# Shaping a nanobody against a KaiB domain protein

An asparagine on a helix offers hydrogen bonds at a site otherwise made mostly of loops, rich in leucine, alanine and threonine. The site belongs to a KaiB domain-containing protein from Magnetospirillum, and the binder is a nanobody. All structures and binding outcomes here are computed predictions, with none measured in the laboratory.

Target sequence, possibly one domain of the protein: MSGKFELYVAGGAINSQTARRNLETAMARMNGGGEVEVIDVLADPKRALAAGILLTPALVRRQPKPVGMLLGTLTDHEVLLAFIRPADTP

Starting nanobody: DVQLVESGGGLVQPGGSLRLSCAYSGSTSGISTVDWYRQAPGKERELVAGIVIGSPNIADSTNYADSVKGRFTISRDSAKNTVYLQMNSLKPEDTAVYYCNALQNLKDSDAVYWGQGTQVTVSS

Co-folded model of the target and the binder:
């Protein structure tokens, strides 16, 4: 079952650009590790508030459960890969 | 621990002018951008104008939405920790709640702050 992720970013901020690039790299290594929606908190602040986002970038995993969050630029590649790994991958 | 306070909104006739102020206070070290957004009823919040705060040897840089270029001017008084939006040649389409936004740069993340908003109404 493919995962569902949300990446909250603040416009074109450098930390947000770094997180997008790191996430794209990690998803490519997993041969399409799931669906990613990018939410710009400056364009949609109500959605960010409802998700509890006070710091950007933030990567939220909606699927697989449990729901989780990674903060920051996602520079620890091993942590990121473990976070996005599909639930039924041996 | 950063507070943003907007002021200067009000009712104005088409063609008129207003100046909005955004004062930021608290633990303001690391504030990297201060922007004005607006949100009209039933619409998404949109960027109006922004300042990327410079350093001692790099001047601030500004940007504007196409819809306000030539009519609005954003400026900063660093001594007062205040950003201004001078709005000239106002049109009914400019009617919205105007929000101040600030980003505070931390090591590998940014904290996002919003003000409570100030209403601008352009009506004859």
């Amino acid at each position: 079952m493919s995962g569902k992720f949300e990446l909250y970013v603040a416009g074109g901020a450098i930390n947000s650009q770094t997180a997008r690039r790191n996430l794209e790299t990690a998803m490519a290594r997993m041969n399409g590790g799931g669906e990613v929606e990018v939410i710009d908190v400056l364009a949609d602040p109500k959605r960010a508030l409802a998700a509890g986002i006070l710091l950007t970038p933030a990567l939220v995993r909606r699927q697989p459960k449990p729901v989780g969050m990674l903060l920051g630029t996602l520079t620890d590649h091993e942590v990121l890969l473990a976070f996005i790994r599909p639930a039924d991958t041996p | 621990d950063v507070q943003l306070v907007e002021s200067g909104g009000g009712l104005v006739q088409p063609g008129g002018s207003l100046r909005l102020s955004c004062a930021y206070s608290g633990s303001t070290s690391g504030i990297s951008t201060v922007d004005w957004y607006r949100q009209a009823p039933g619409k998404e919040r949109e960027l109006v104008a922004g300042i990327v705060i410079g350093s001692p040897n790099i001047a601030d840089s500004t940007n504007y939405a196409d819809s306000v270029k030539g009519r609005f001017t954003i400026s900063r008084d660093s001594a007062k920790n205040t950003v201004y939006l001078q709005m000239n040649s106002l049109k009914p389409e400019d009617t919205a709640v105007y929000y101040c936004n600030a980003l505070q740069n931390l090591k590998d993340s940014d904290a996002v702050y919003w003000g409570q908003g100030t209403q601008v109404t352009v009506s004859s």

Numbering is sequential along each chain, with no antibody scheme applied. The asparagine is target N15, which hydrogen-bonds to S109 and D110 in the binder's third complementarity-determining loop, CDR3. Binder D108 and D110 also pair their backbones with target T73 and T56. From the nanobody framework, Y37, R45 and W114 cover target L42 and P45. Each design is made from the best so far, the current lead, and compared with it.

## Design 1: D110L

Leucine replaces binder D110, which hydrogen-bonds to target N15 and T56. Computed binding goes down, and the variant has no reliable pose. Leucine's side chain cannot form hydrogen bonds, so it probably leaves N15 without a partner.

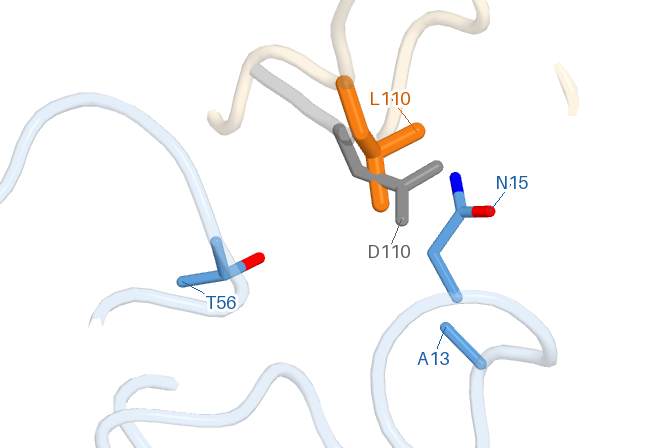
D110L overlaid on the earlier pose, with the old side chain gray, the new one orange, and target A13, N15 and T56 blue. The close-ups each come from a single predicted structure, whose polar contacts are dashed; only those that persist from model to model count as bonds in the text.

## Design 2: A111F

Binder A111, which grazes target L54 and L55, becomes phenylalanine. Computed binding drops, and the nanobody's placement is uncertain. An aromatic ring suits leucines chemically, but there may be too little room for one.

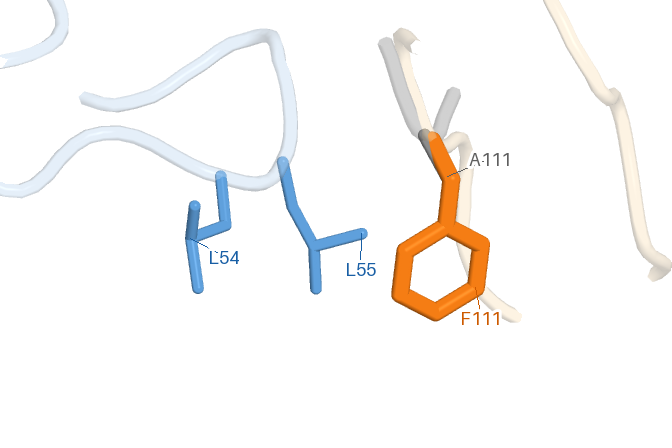
A111F overlaid on the earlier pose, beside target L54 and L55.

## Design 3: S109T

Binder S109, whose backbone bonds to target N15, gains a methyl group as threonine. Computed binding goes up, making this the current lead. T109 rests against target L71, and the backbone of binder K107 now bonds to N15. The methyl probably adds nonpolar packing at little cost in space.

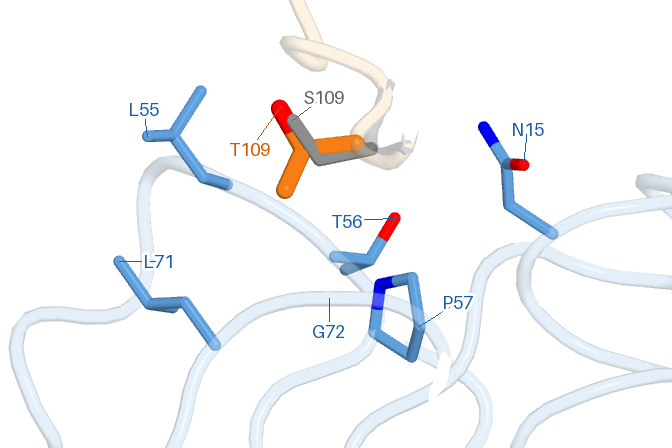
S109T among target N15, L55, T56 and L71.

## Design 4: D110N

Binder D110, still bonded to target N15 and T56, becomes its neutral counterpart, asparagine. Computed binding falls sharply, and no dependable pose emerges. Since the shape hardly changes, the position seems to need aspartate's charge or its paired acceptor oxygens.

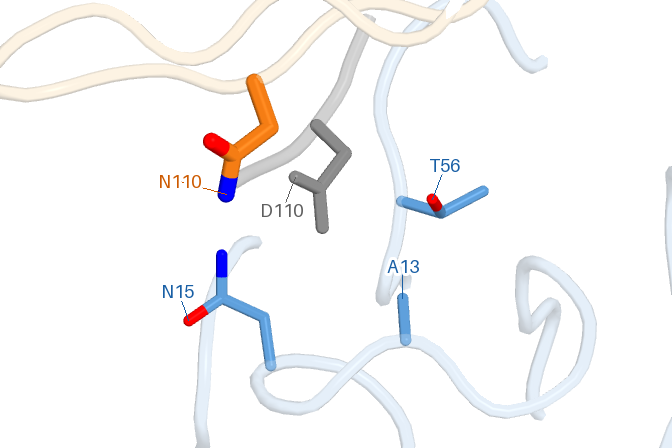
D110N overlaid on the earlier pose, near target A13, N15 and T56.

## Design 5: D108E, T109N and D110S

Three binder neighbors change: D108 brushes target T73 and nearby residues, T109 lies against target L71, and D110 bonds to target N15. Computed binding goes far down, leaving the pose unresolved. Losing D110 is a plausible cause, although the mutations cannot be separated.

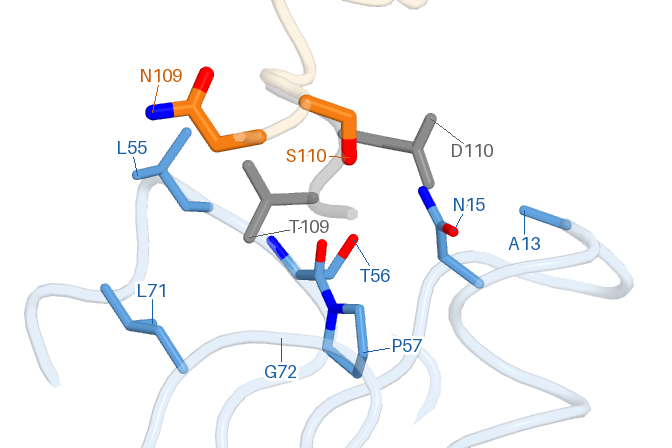
D110S and T109N overlaid on the earlier pose, near target N15, T56 and L71.

## Design 6: N57G, N105R and K107G

Binder N57, in CDR2, has no steady target contact. In CDR3, N105 skims target N15, and K107 bonds to it through the backbone. With two glycines and an arginine in their places, computed binding rises, and all three mutations enter the current lead.

G107 keeps the backbone bond, and R105 grazes target I14 and N15. Binder D108 and V112 settle against target T73 and L42, respectively, while binder E44 comes near the similarly charged target D44. Glycine may ease the turn of CDR3, but this design cannot assign credit.

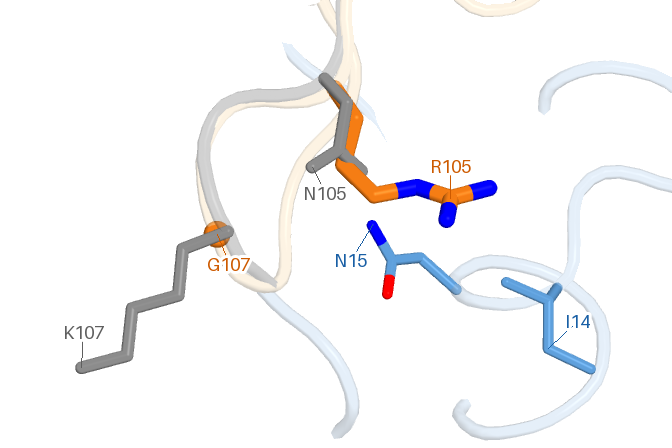
K107G and N105R beside target I14 and N15.

## Design 7: D108N

Binder D108, resting on target T73, loses its charge by becoming asparagine. Computed binding goes down steeply. The pose shifts, with N108 only brushing target T73 and D76. In this sequence, aspartate may help keep the loop seated.

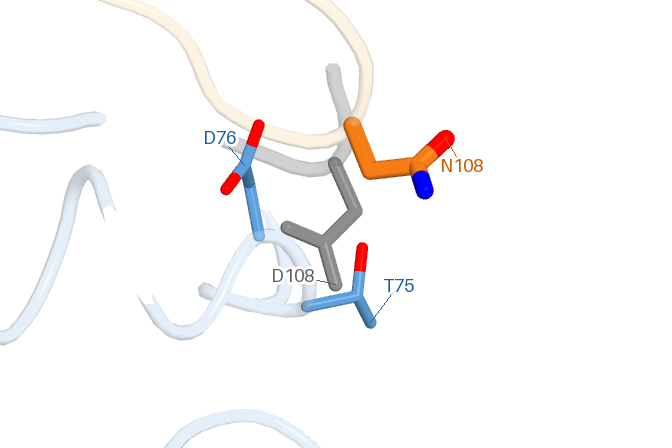
D108N near target T75 and D76, with the old binder overlaid on the new pose.

## Design 8: S55G, R105Q and D108N

D108N, beside target T73, now accompanies mutations of binder S55, a CDR2 residue without steady contact, and R105, which skims target I14 and N15. Computed binding holds about level, and the current lead stays. N108 sits against T73, and Q105 grazes N15. The cost of D108N apparently depends on the surrounding sequence, though the contacts do not show why.

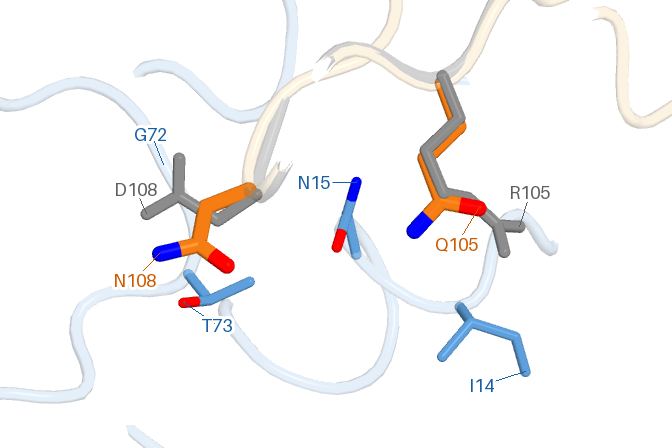
D108N and R105Q with target I14, N15, G72 and T73.

## Design 9: R105Q

Glutamine alone replaces binder R105, at the edge of target I14 and N15. Computed binding is essentially unchanged, so the mutation is not kept. Q105 lightly touches N15, and binder D108 gains packing against target G72. Arginine's charge seems dispensable.

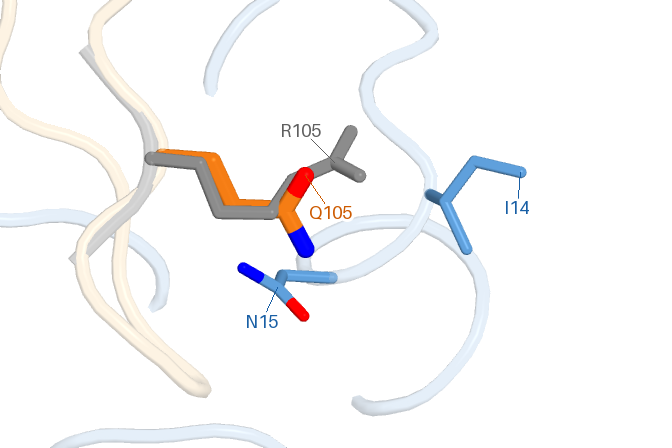
R105Q beside target I14 and N15.

## Design 10: R105K

Lysine preserves the positive charge of binder R105, which brushes target I14 and N15. Computed binding again stays about the same, and the current lead stands. K105 only grazes N15, and such light contact probably explains the tolerance.

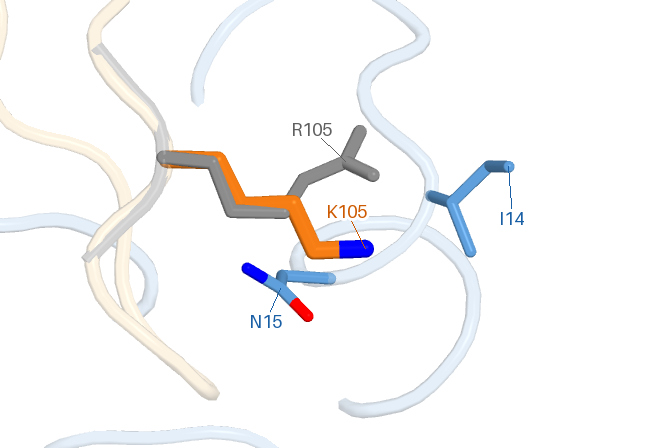
R105K beside target I14 and N15.

## Design 11: R105I, D108Q and D110T

Three charged binder residues become neutral: R105 near target I14, D108 on target T73, and D110, bonded to target N15 and T56. A large fall in computed binding follows, with no trustworthy pose. This fits the earlier losses at position 110, though the other mutations may contribute.

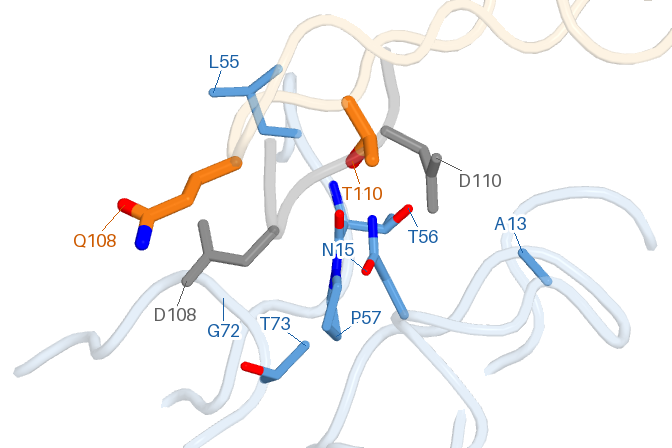
D110T and D108Q overlaid on the earlier pose, near target N15, T56 and T73.

## Design 12: L103Q, R105D and T109S

Before these mutations, binder L103 lies against target A10, R105 skims target I14 and N15, and T109 rests on target L55 while its backbone bonds to N15. Computed binding goes down. Q103 only brushes A10, D105 grazes N15, and S109 keeps the bond but loses the packing. Reduced nonpolar contact is a likely reason.

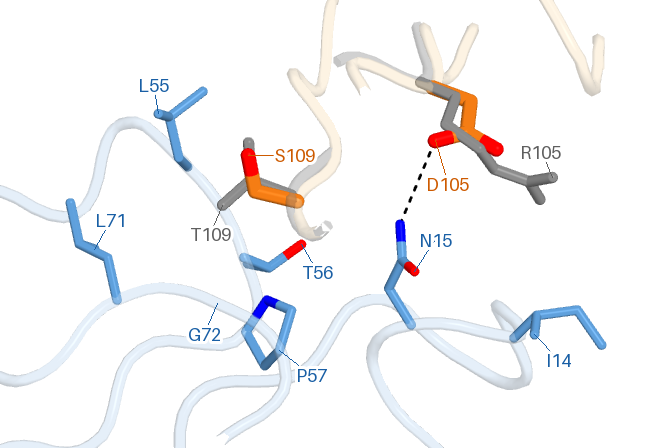
T109S and R105D with target I14, N15, L55 and L71.

## Design 13: D108S, T109I and D110Y

These mutations replace the binder residues that meet target T73, L55 and N15, respectively. Computed binding drops heavily, and the nanobody cannot be placed reliably. Tyrosine may be a bulky, uncharged misfit at position 110, but its effect is not isolated.

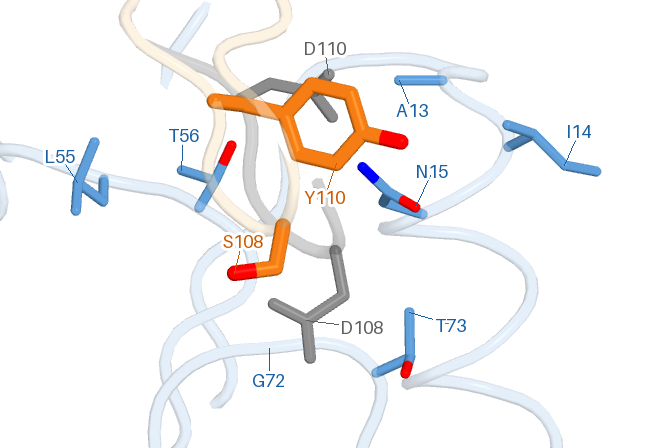
D110Y and D108S overlaid on the earlier pose, near target N15, T56 and T73.

## Design 14: D108S

Binder D108, lying against target T73, is shortened to serine. Computed binding goes down by a wide margin. S108 still meets T73, while binder V112 loses its packing on target L42. The local contacts do not explain so large a loss, which may reflect a change in loop shape.

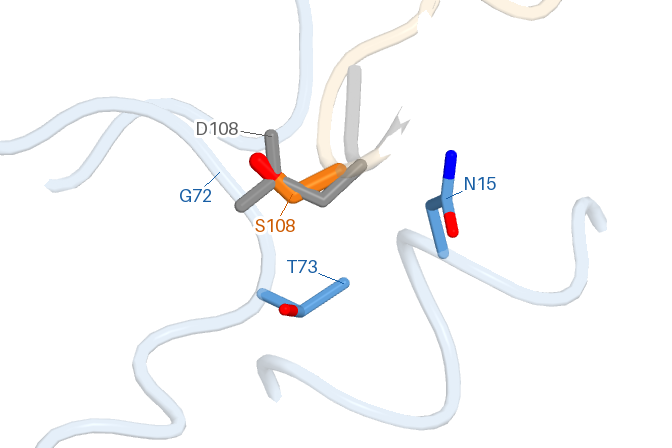
D108S with target N15, G72 and T73.

## Design 15: N101M, R105Y and T109Q

Binder N101 grazes target L42, R105 skims target I14 and N15, and T109 rests on target L55. Mutating all three lowers computed binding. M101 now lies against L42, Y105 brushes N15, and Q109 retains a backbone bond to N15 without the L55 packing. That loss may outweigh methionine's new contact.

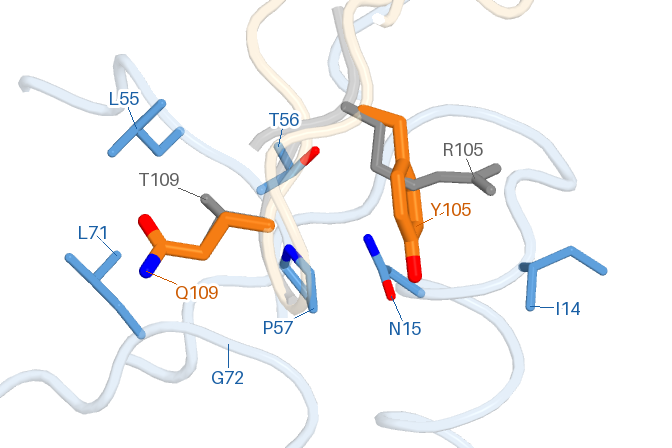
T109Q and R105Y with target I14, N15, L55 and L71.

## Design 16: R105Q, D108N and V112A

Binder V112, packed against target L42, shrinks to alanine, alongside mutations of R105 near target N15 and D108 on target T73. Computed binding goes up, and the current lead takes all three.

Q105 grazes N15, and N108 stays on T73. A112 only brushes L42, while binder L103 gains packing there, perhaps because alanine makes room. Comparison with design 8 points toward V112A, but that design also carries S55G, so the attribution is tentative.

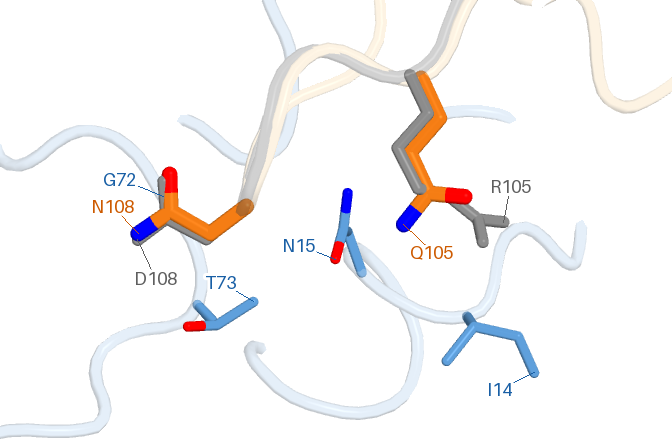
D108N and R105Q beside target I14, N15, G72 and T73.

## Design 17: G107K

Binder G107, whose backbone bonds to target N15, reverts to lysine. Computed binding declines. The bond survives and binder T109 gains contact with target T56, but binder N108 and D110 lose their packing on target T73 and N15. Glycine probably permits a backbone shape that seats these neighbors better.

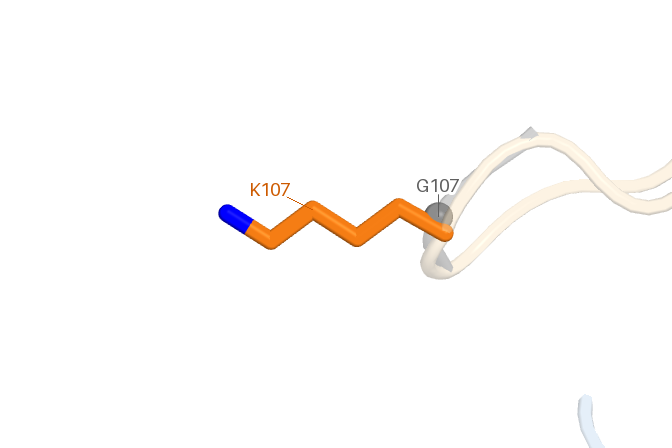
G107K, with no target residue close enough to be drawn.

## Design 18: L106Q, G107P and D110T

Glutamine replaces binder L106, which skims target L55, while proline and threonine replace G107 and D110, both bonded to target N15. Computed binding goes down sharply, and no credible pose results. Proline's rigidity and the missing carboxylate could each be responsible.

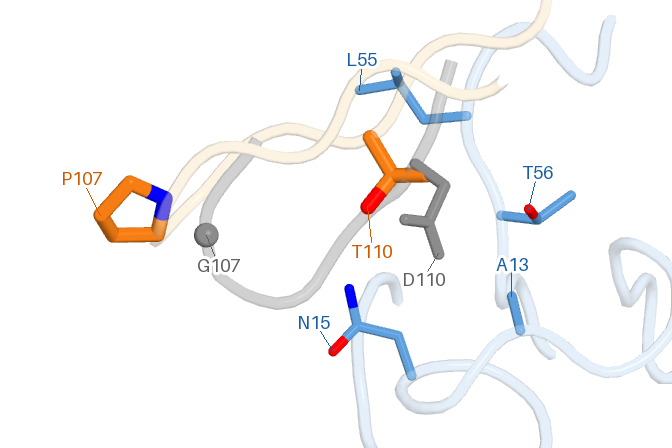
D110T and G107P overlaid on the earlier pose, near target A13, N15, L55 and T56.

## What this target wants from a binder

The best design is design 16, which differs from the start by N57G, N105Q, K107G, D108N, S109T and V112A. Its computed binding is far above that of the starting nanobody, although the interface is predicted with only moderate certainty.

Final nanobody: DVQLVESGGGLVQPGGSLRLSCAYSGSTSGISTVDWYRQAPGKERELVAGIVIGSPGIADSTNYADSVKGRFTISRDSAKNTVYLQMNSLKPEDTAVYYCNALQQLGNTDAAYWGQGTQVTVSS

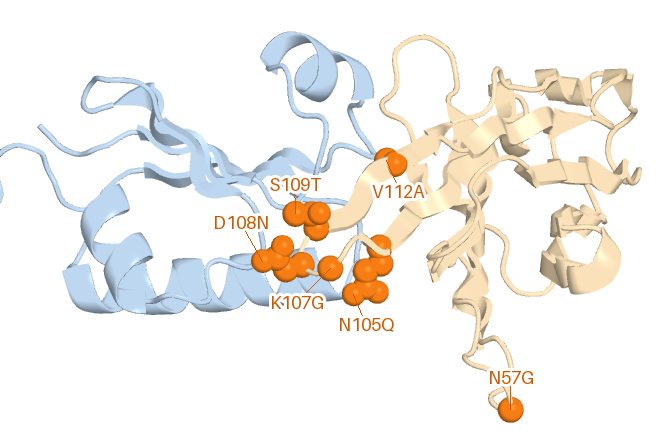
The final complex, with the target pale blue, the binder pale orange, and side chains that differ from the start as orange spheres.

The predictions favor a CDR3 that surrounds target N15 with hydrogen bonds, from D110 and from the backbones of positions 107 and 109. Aspartate at 110, which also pairs with the backbone of target T56, is the clearest preference: every design replacing it loses computed binding. Glycine is favored over lysine at binder 107, and threonine suits 109, where it rests on target L55.

The modelled interface also covers target L42 with binder Y37, N101, L103 and W114, while binder R45 lies against target A43 and P45. Leucine at 103 and a small side chain at 112 appear to suit this patch, though both are tested only in combinations and the framework is never varied.

Binder position 105 accepts arginine, lysine or glutamine. Position 108, against target T73, takes aspartate, or asparagine in some combinations that include Q105. The predictions argue against serine at 108, a bulky ring at 111 and any of the tested substitutes for aspartate at 110.